# A minibinder for the Methanofollis Fic-like C-terminal domain protein

The target is the Filamentation induced by cAMP protein Fic-like C-terminal domain-containing protein from Methanofollis.

Target sequence: MYLAEPLTIDAARGATEQVTEQVTEQVRRFLLCLTSGPLGRQEAMHCPGLSHRPTFLYDYLQPAIRAGFAGMTRPDAPTSPTQKYRLTAKGRAVIAAEGEK

Starting binder, 93 residues: SEEEEAEKAKEKLKKALLKLKKEKGNLTEEEIKYYEEEIDRLFARFAEKIAKLKSPEEKERYQRIADYYLLFFWGILDGDEDEELEELEAFIQ

Predicted complex (target, then binder):
Amino acid sequence: MYLAEPLTIDAARGATEQVTEQVTEQVRRFLLCLTSGPLGRQEAMHCPGLSHRPTFLYDYLQPAIRAGFAGMTRPDAPTSPTQKYRLTAKGRAVIAAEGEK
Amino acid sequence: SEEEEAEKAKEKLKKALLKLKKEKGNLTEEEIKYYEEEIDRLFARFAEKIAKLKSPEEKERYQRIADYYLLFFWGILDGDEDEELEELEAFIQ
């Protein structure tokens, strides 16, 4: 689970190699929400139009973090109410590639 | 054993979550913050113990429990009192 594994520099650098991999429309919508800056959990869930917490967790947040497209700004406090999620370099690259199709 | 340590961490987190849910309406903002910080440490402890499990099947089982506990925590923080939160509470008990 994303709560146990903070992002590293290696994970961020590996993102360009995974840019050619698939990204779901759900994850893409979530990543686009992060382009304006880090979002807290509620904003991150509501921006792509969600109100169902399990859907957000399993279909949006976990896939984005697992793929290295998003990360926590405070990995030392993984469940903090002030936690925010940010776009990684890999996430920015995959959005740019998808926008040019 | 690693399984006993993971179970112990799970139980501590469960108790803290259930206590927060029952008491939140009577707590000050500062008291709620204290619970949130304690629960964050317990989640981190649980994740640490899950990572030490040798069985992939047990790792996945405990990881799924951790996901449900997180969803329960978010529901408490959001102030929801719906069937979804009650179903989560029944699961974690």

The site has two main parts. A target loop, Asp76 to Pro81, meets binder helices 2 and 3. A helical target surface bearing Arg41, Gln42, Arg53, Leu57 and Tyr58 meets helix 3 and the residues after it.

Every structure and outcome here is a prediction, with no binding measurement behind it. Each variant is made from and compared with the incumbent, the best design so far, and its replacements carry forward only if it takes over.

## Binder helices 2 and 3

With p.Asp67Tyr, the modelled interface deteriorates. Binder Asp67, on helix 3, lies against target Tyr58 and hydrogen-bonds to Gln62. The bulkier tyrosine trades both for contact with target Leu57, and the binder shifts, losing some contacts with the target loop.

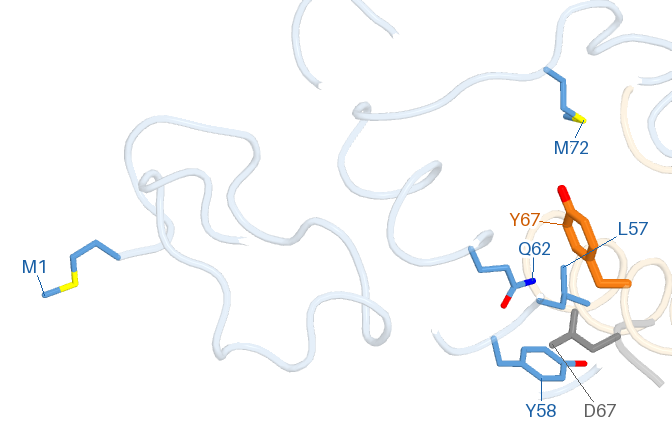
The p.Asp67Tyr site near target Leu57, Tyr58 and Gln62, with the old side chain gray, the new one orange and target residues blue. Here and below, any dashes link polar atoms that lie close in one sampled model; the text follows the consensus of the predictions, so the two can differ.

On helix 2, p.Phe43Glu is predicted to be harmful. Both side chains touch target Thr79, and binder Glu84 gains a salt bridge to target Arg53. Putting a charge where an aromatic ring covered the loop may cost more than that bridge returns.

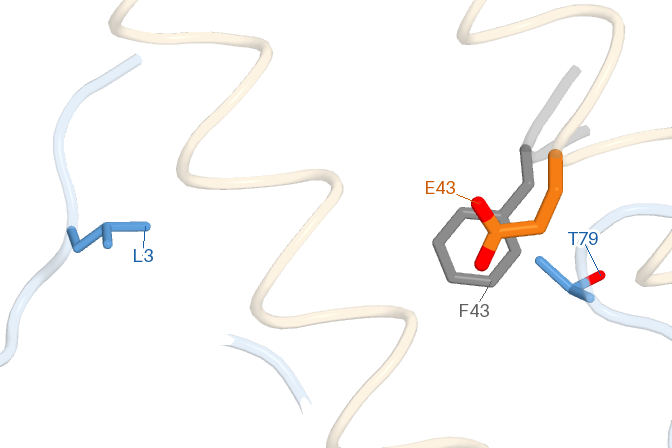
Replacement p.Phe43Glu beside target Leu3 and Thr79.

The modelled interface deteriorates sharply with p.Asp78Arg. Binder Asp78, on helix 3, forms salt bridges with target Arg41 and Arg53 and hydrogen-bonds to Gln42. The variant cannot be placed reliably, probably because a positive charge now faces both arginines.

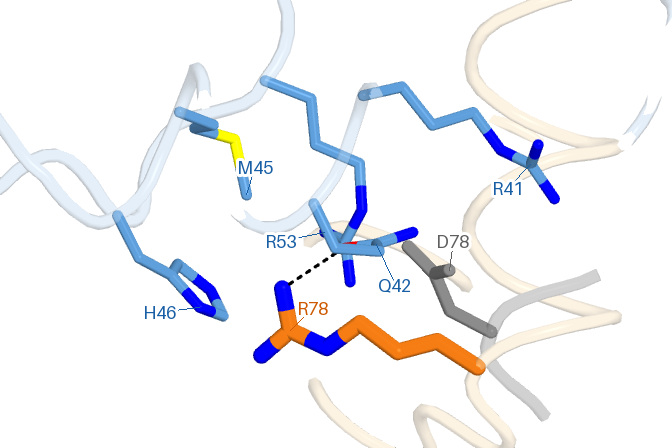
Replacement p.Asp78Arg with target Arg41, Gln42 and Arg53.

On helix 2, p.Phe43Tyr is predicted to be helpful, and this variant becomes the incumbent. Tyrosine keeps the contact with target Thr79 and also reaches Pro78. Aromatic rings pack well against proline, which may explain the gain.

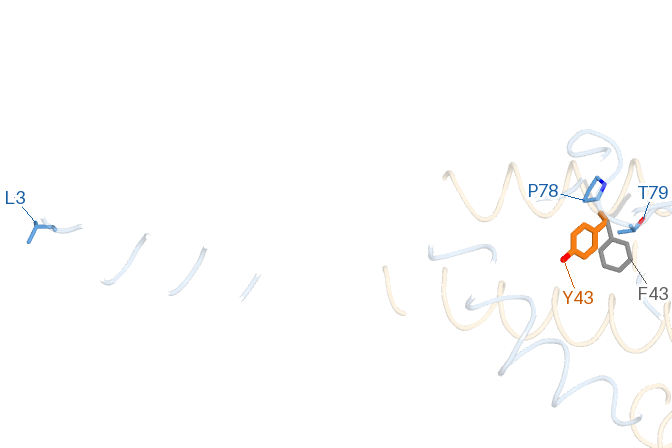
Replacement p.Phe43Tyr beside target Pro78 and Thr79.

## Helix 3 opposite the target arginines

The combination p.Tyr68Met/p.Gly75Glu/p.Asp78Arg is predicted to be very harmful and yields no dependable complex. In the incumbent, binder Tyr68 only grazes target Tyr58, as binder Gly75 does target Arg53. The charge reversal at 78, already damaging alone, could account for the result.

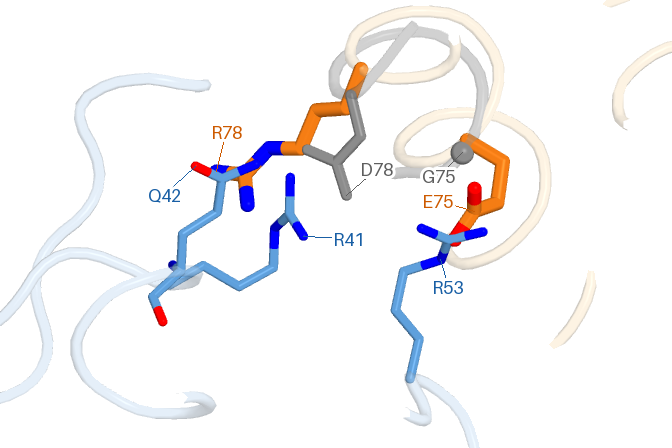
Replacements p.Asp78Arg and p.Gly75Glu overlaid on the earlier pose, with target Arg41, Gln42 and Arg53.

For p.Asp67Tyr/p.Gly75Glu/p.Asp78Ser, the modelled interface deteriorates severely, leaving the binder's placement uncertain. The aspartates that engage target Gln62 and the arginine pair are both gone. A new acid at binder position 75 apparently cannot compensate, though its own effect is unknown.

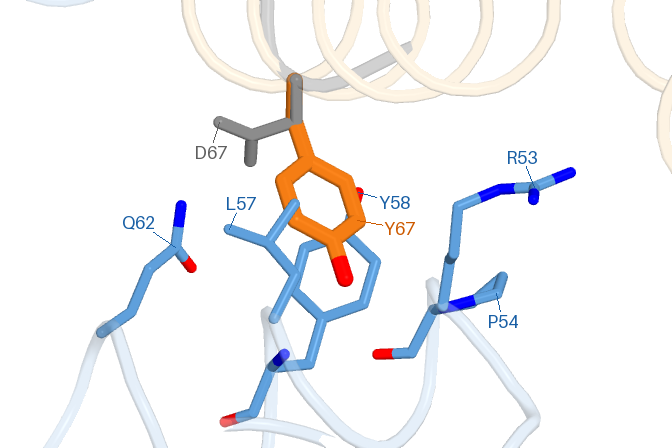
Replacement p.Asp67Tyr overlaid on the earlier pose, with target Leu57, Tyr58 and Gln62.

## Along the target loop

Replacement p.Glu36Gln, on helix 2, is predicted to be very harmful. Either side chain rests against target Pro81, but the binder moves and its Leu77 leaves that proline. The charge may help set the binder's orientation, although the contacts do not show how.

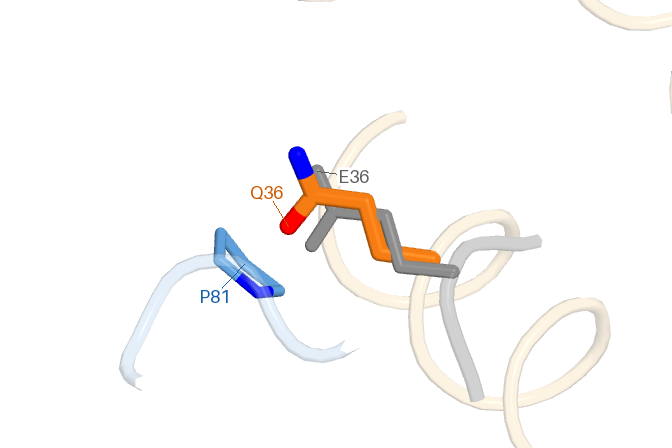
Replacement p.Glu36Gln beside target Pro81.

Under p.Glu36Lys/p.Asp40Glu/p.Ala44Leu, the modelled interface deteriorates. Binder Lys36 still touches target Pro81, and binder Leu44 meets target Pro78, which alanine hardly reached. Binder Glu40 keeps the aspartate's hydrogen bonds to target Thr79 and adds one to the Ser80 backbone. These contacts do not explain the decline.

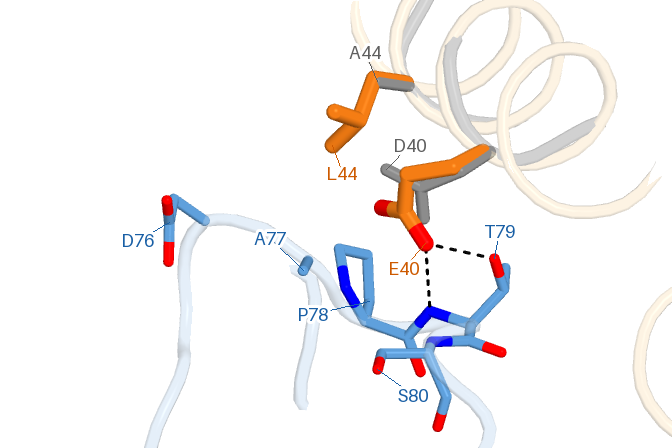
Replacements p.Asp40Glu and p.Ala44Leu along target Asp76 to Ser80, with the old binder overlaid on the new pose.

Alone, p.Asp40Glu is predicted to be highly harmful. Binder Asp40 hydrogen-bonds to both backbone and side chain of target Thr79, and glutamate gives these up for a salt bridge to target Arg74. The preceding variant keeps those bonds and suffers less, suggesting that they matter and that the longer side chain holds them only in some surroundings.

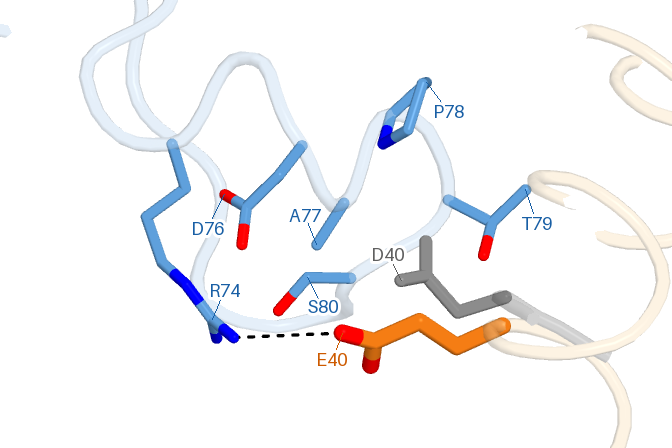
Replacement p.Asp40Glu with target Arg74, Ala77 and Thr79.

The modelled interface deteriorates greatly with p.Ile39Thr/p.Leu77Arg/p.Asp80Tyr. Binder position 39 loses a marginal contact with target Thr79, while binder Arg77 gains hydrogen bonds to it. In the binder loop, Tyr80 replaces a salt bridge to target Arg53 with a hydrogen bond and packing. The binder shifts and its Trp74 leaves target Arg53 and Phe56, losses that plausibly outweigh the new bonds.

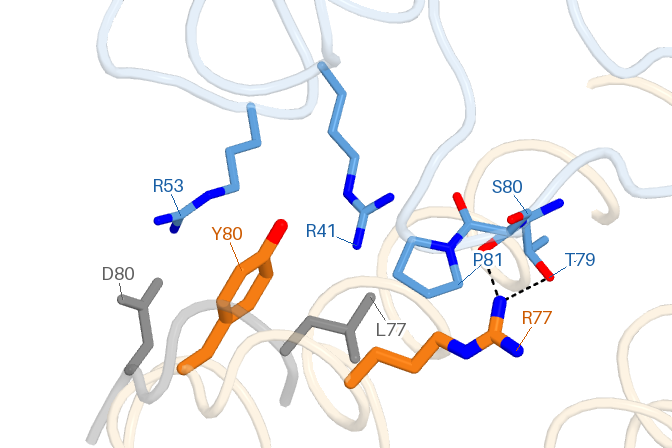
Replacements p.Leu77Arg and p.Asp80Tyr with target Arg53, Thr79 and Pro81.

Variant p.Tyr43Gln is predicted to be very harmful. Glutamine touches target Thr79 but not Pro78, and binder Asp40 loses its bond to the Thr79 backbone. Together with the glutamate result, this suggests that position 43 needs a ring more than a polar tip.

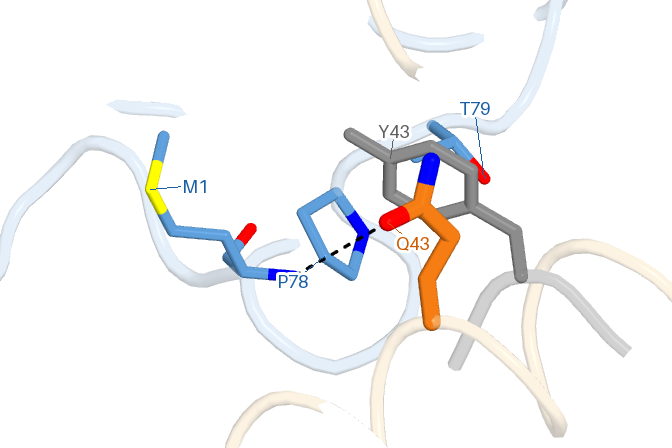
Replacement p.Tyr43Gln beside target Pro78 and Thr79.

## Around binder Trp74

With p.Arg64Tyr/p.Leu77Lys/p.Asp78Gln, the modelled interface deteriorates drastically and no trustworthy arrangement emerges. Binder Arg64 only skims target Tyr58 in the incumbent. Likelier causes are the loss of the acid facing the target arginines and the new charge beside target Pro81, but their effects cannot be separated.

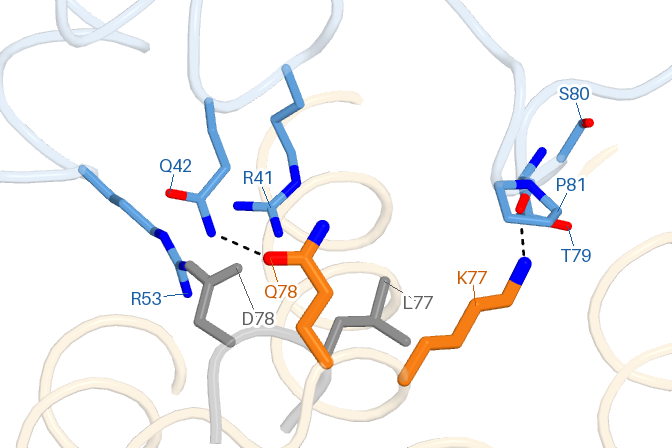
Replacements p.Asp78Gln and p.Leu77Lys with target Arg41, Arg53 and Pro81.

The single replacement p.Asp78Asn is predicted to be strongly harmful. Asparagine hydrogen-bonds to target Arg41 and touches Gln42, but the salt bridges vanish, and binder Trp74 loses contact with target Arg53 and Leu57. Since asparagine nearly matches aspartate in size, charge appears to be what this position needs.

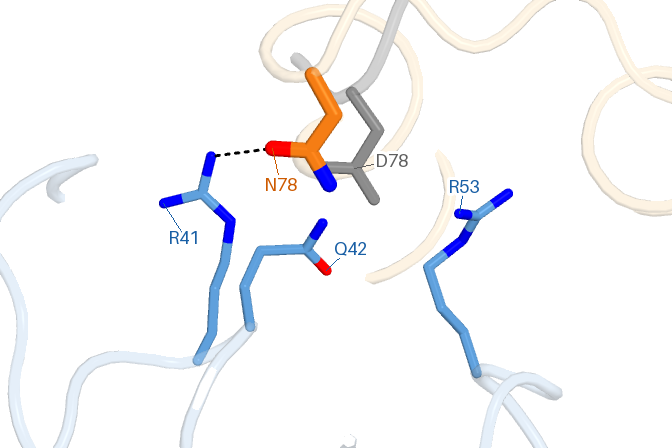
Replacement p.Asp78Asn with target Arg41, Gln42 and Arg53.

For p.Leu70Pro/p.Leu71Gln/p.Glu84Met, the modelled interface deteriorates steeply. As the binder shifts, its position 70 moves from target Thr79 to Pro78, its position 71 loses target Pro54, and its Trp74 leaves target Arg53 and Phe56. Methionine on helix 4 touches Arg53 but cannot keep the glutamate's salt bridge. Proline may also distort helix 3.

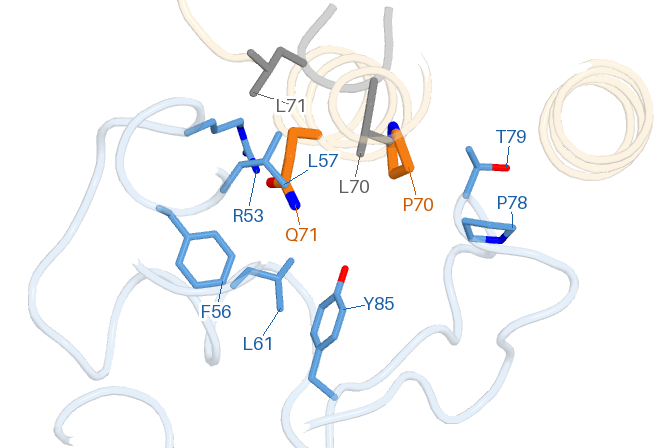
Replacements p.Leu71Gln and p.Leu70Pro with target Arg53, Leu57, Pro78 and Thr79.

## Helix 2 and the interface rim

With p.Asp40Asn/p.Ala44Asn/p.Gly75Ala, the modelled interface improves, and all three join Tyr43 in the incumbent. Binder Asn40 keeps the bonds to target Thr79, and both asparagines hydrogen-bond to the target Asp76 backbone, with Asn44 also resting on Pro78. Amides can donate to backbone carbonyls, as carboxylate and methyl groups cannot, which may be the advantage. Binder Ala75 still only brushes target Arg53 but might steady helix 3, where Asp67 and Tyr68 gain contacts with target Tyr58. No single replacement can be credited.

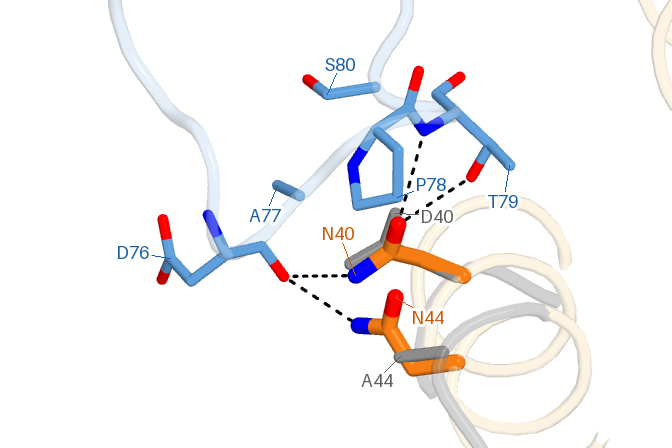
Replacements p.Asp40Asn and p.Ala44Asn along target Asp76 to Ser80.

Variant p.Lys19Glu/p.Asn26Ser/p.Glu36Gln is predicted to be very harmful. The two helix 1 positions make no lasting target contact before or after. Binder Gln36 stays on target Pro81 while binder Leu77 loses it, echoing p.Glu36Gln alone and making that replacement the likely cause.

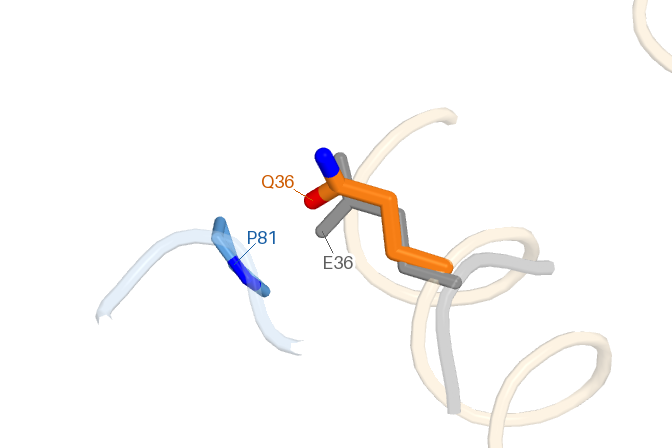
Replacement p.Glu36Gln with target Pro81.

The modelled interface deteriorates heavily with p.Glu36Arg/p.Asp80Asn/p.Glu84Met, and the binder finds no reliable position. Two acids that pair with target Arg53 are removed, and the charge beside target Pro81 is reversed. Poorer charge complementarity is a reasonable inference.

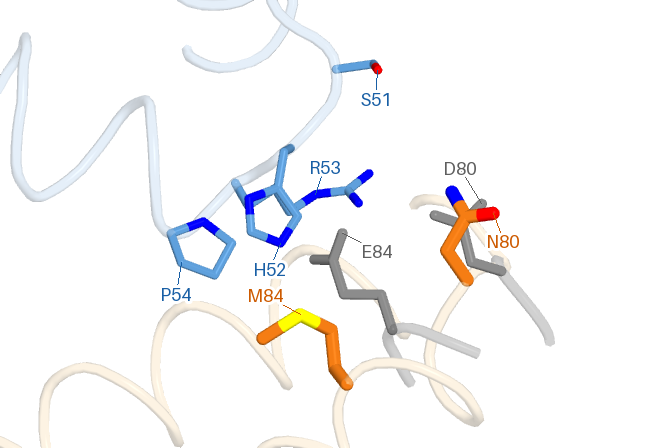
Replacements p.Glu84Met and p.Asp80Asn with target Ser51 to Pro54.

## The whole interface

The best design carries p.Asp40Asn/p.Phe43Tyr/p.Ala44Asn/p.Gly75Ala. Its modelled interface improves greatly on the start and is predicted with confidence.

Final binder: SEEEEAEKAKEKLKKALLKLKKEKGNLTEEEIKYYEEEINRLYNRFAEKIAKLKSPEEKERYQRIADYYLLFFWAILDGDEDEELEELEAFIQ

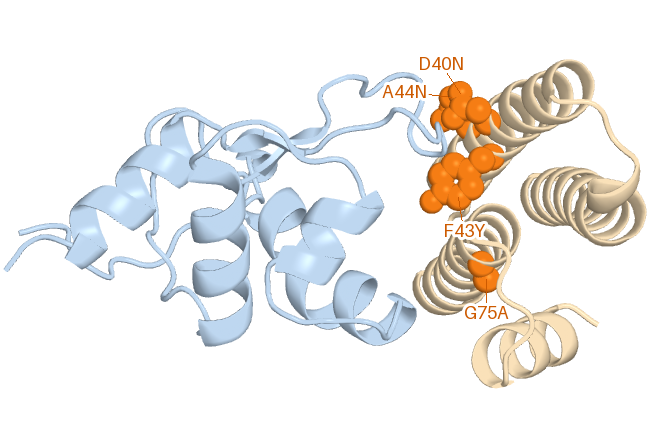
The final complex, with the target pale blue, the binder pale orange and side chains that differ from the start as orange spheres.

Against target Arg41 and Arg53, the predictions favor negative charge, above all binder Asp78, with Asp80 and Glu84 in apparent support. Against the target loop, they favor an aromatic ring at binder position 43, tyrosine being the best tried, and asparagines at 40 and 44 that bond to its backbone, tested only together with Ala75.

They also favor keeping binder Glu36 and Asp67. Binder Leu70, Leu71, Phe73, Trp74 and Leu77 supply nonpolar packing, though none is tested alone. Changes to avoid are neutral or positive residues at 78, loss of the ring at 43, glutamate at 40, and replacements that pull binder Trp74 off the target's helical surface or binder Leu77 off target Pro81, even when new contacts appear elsewhere.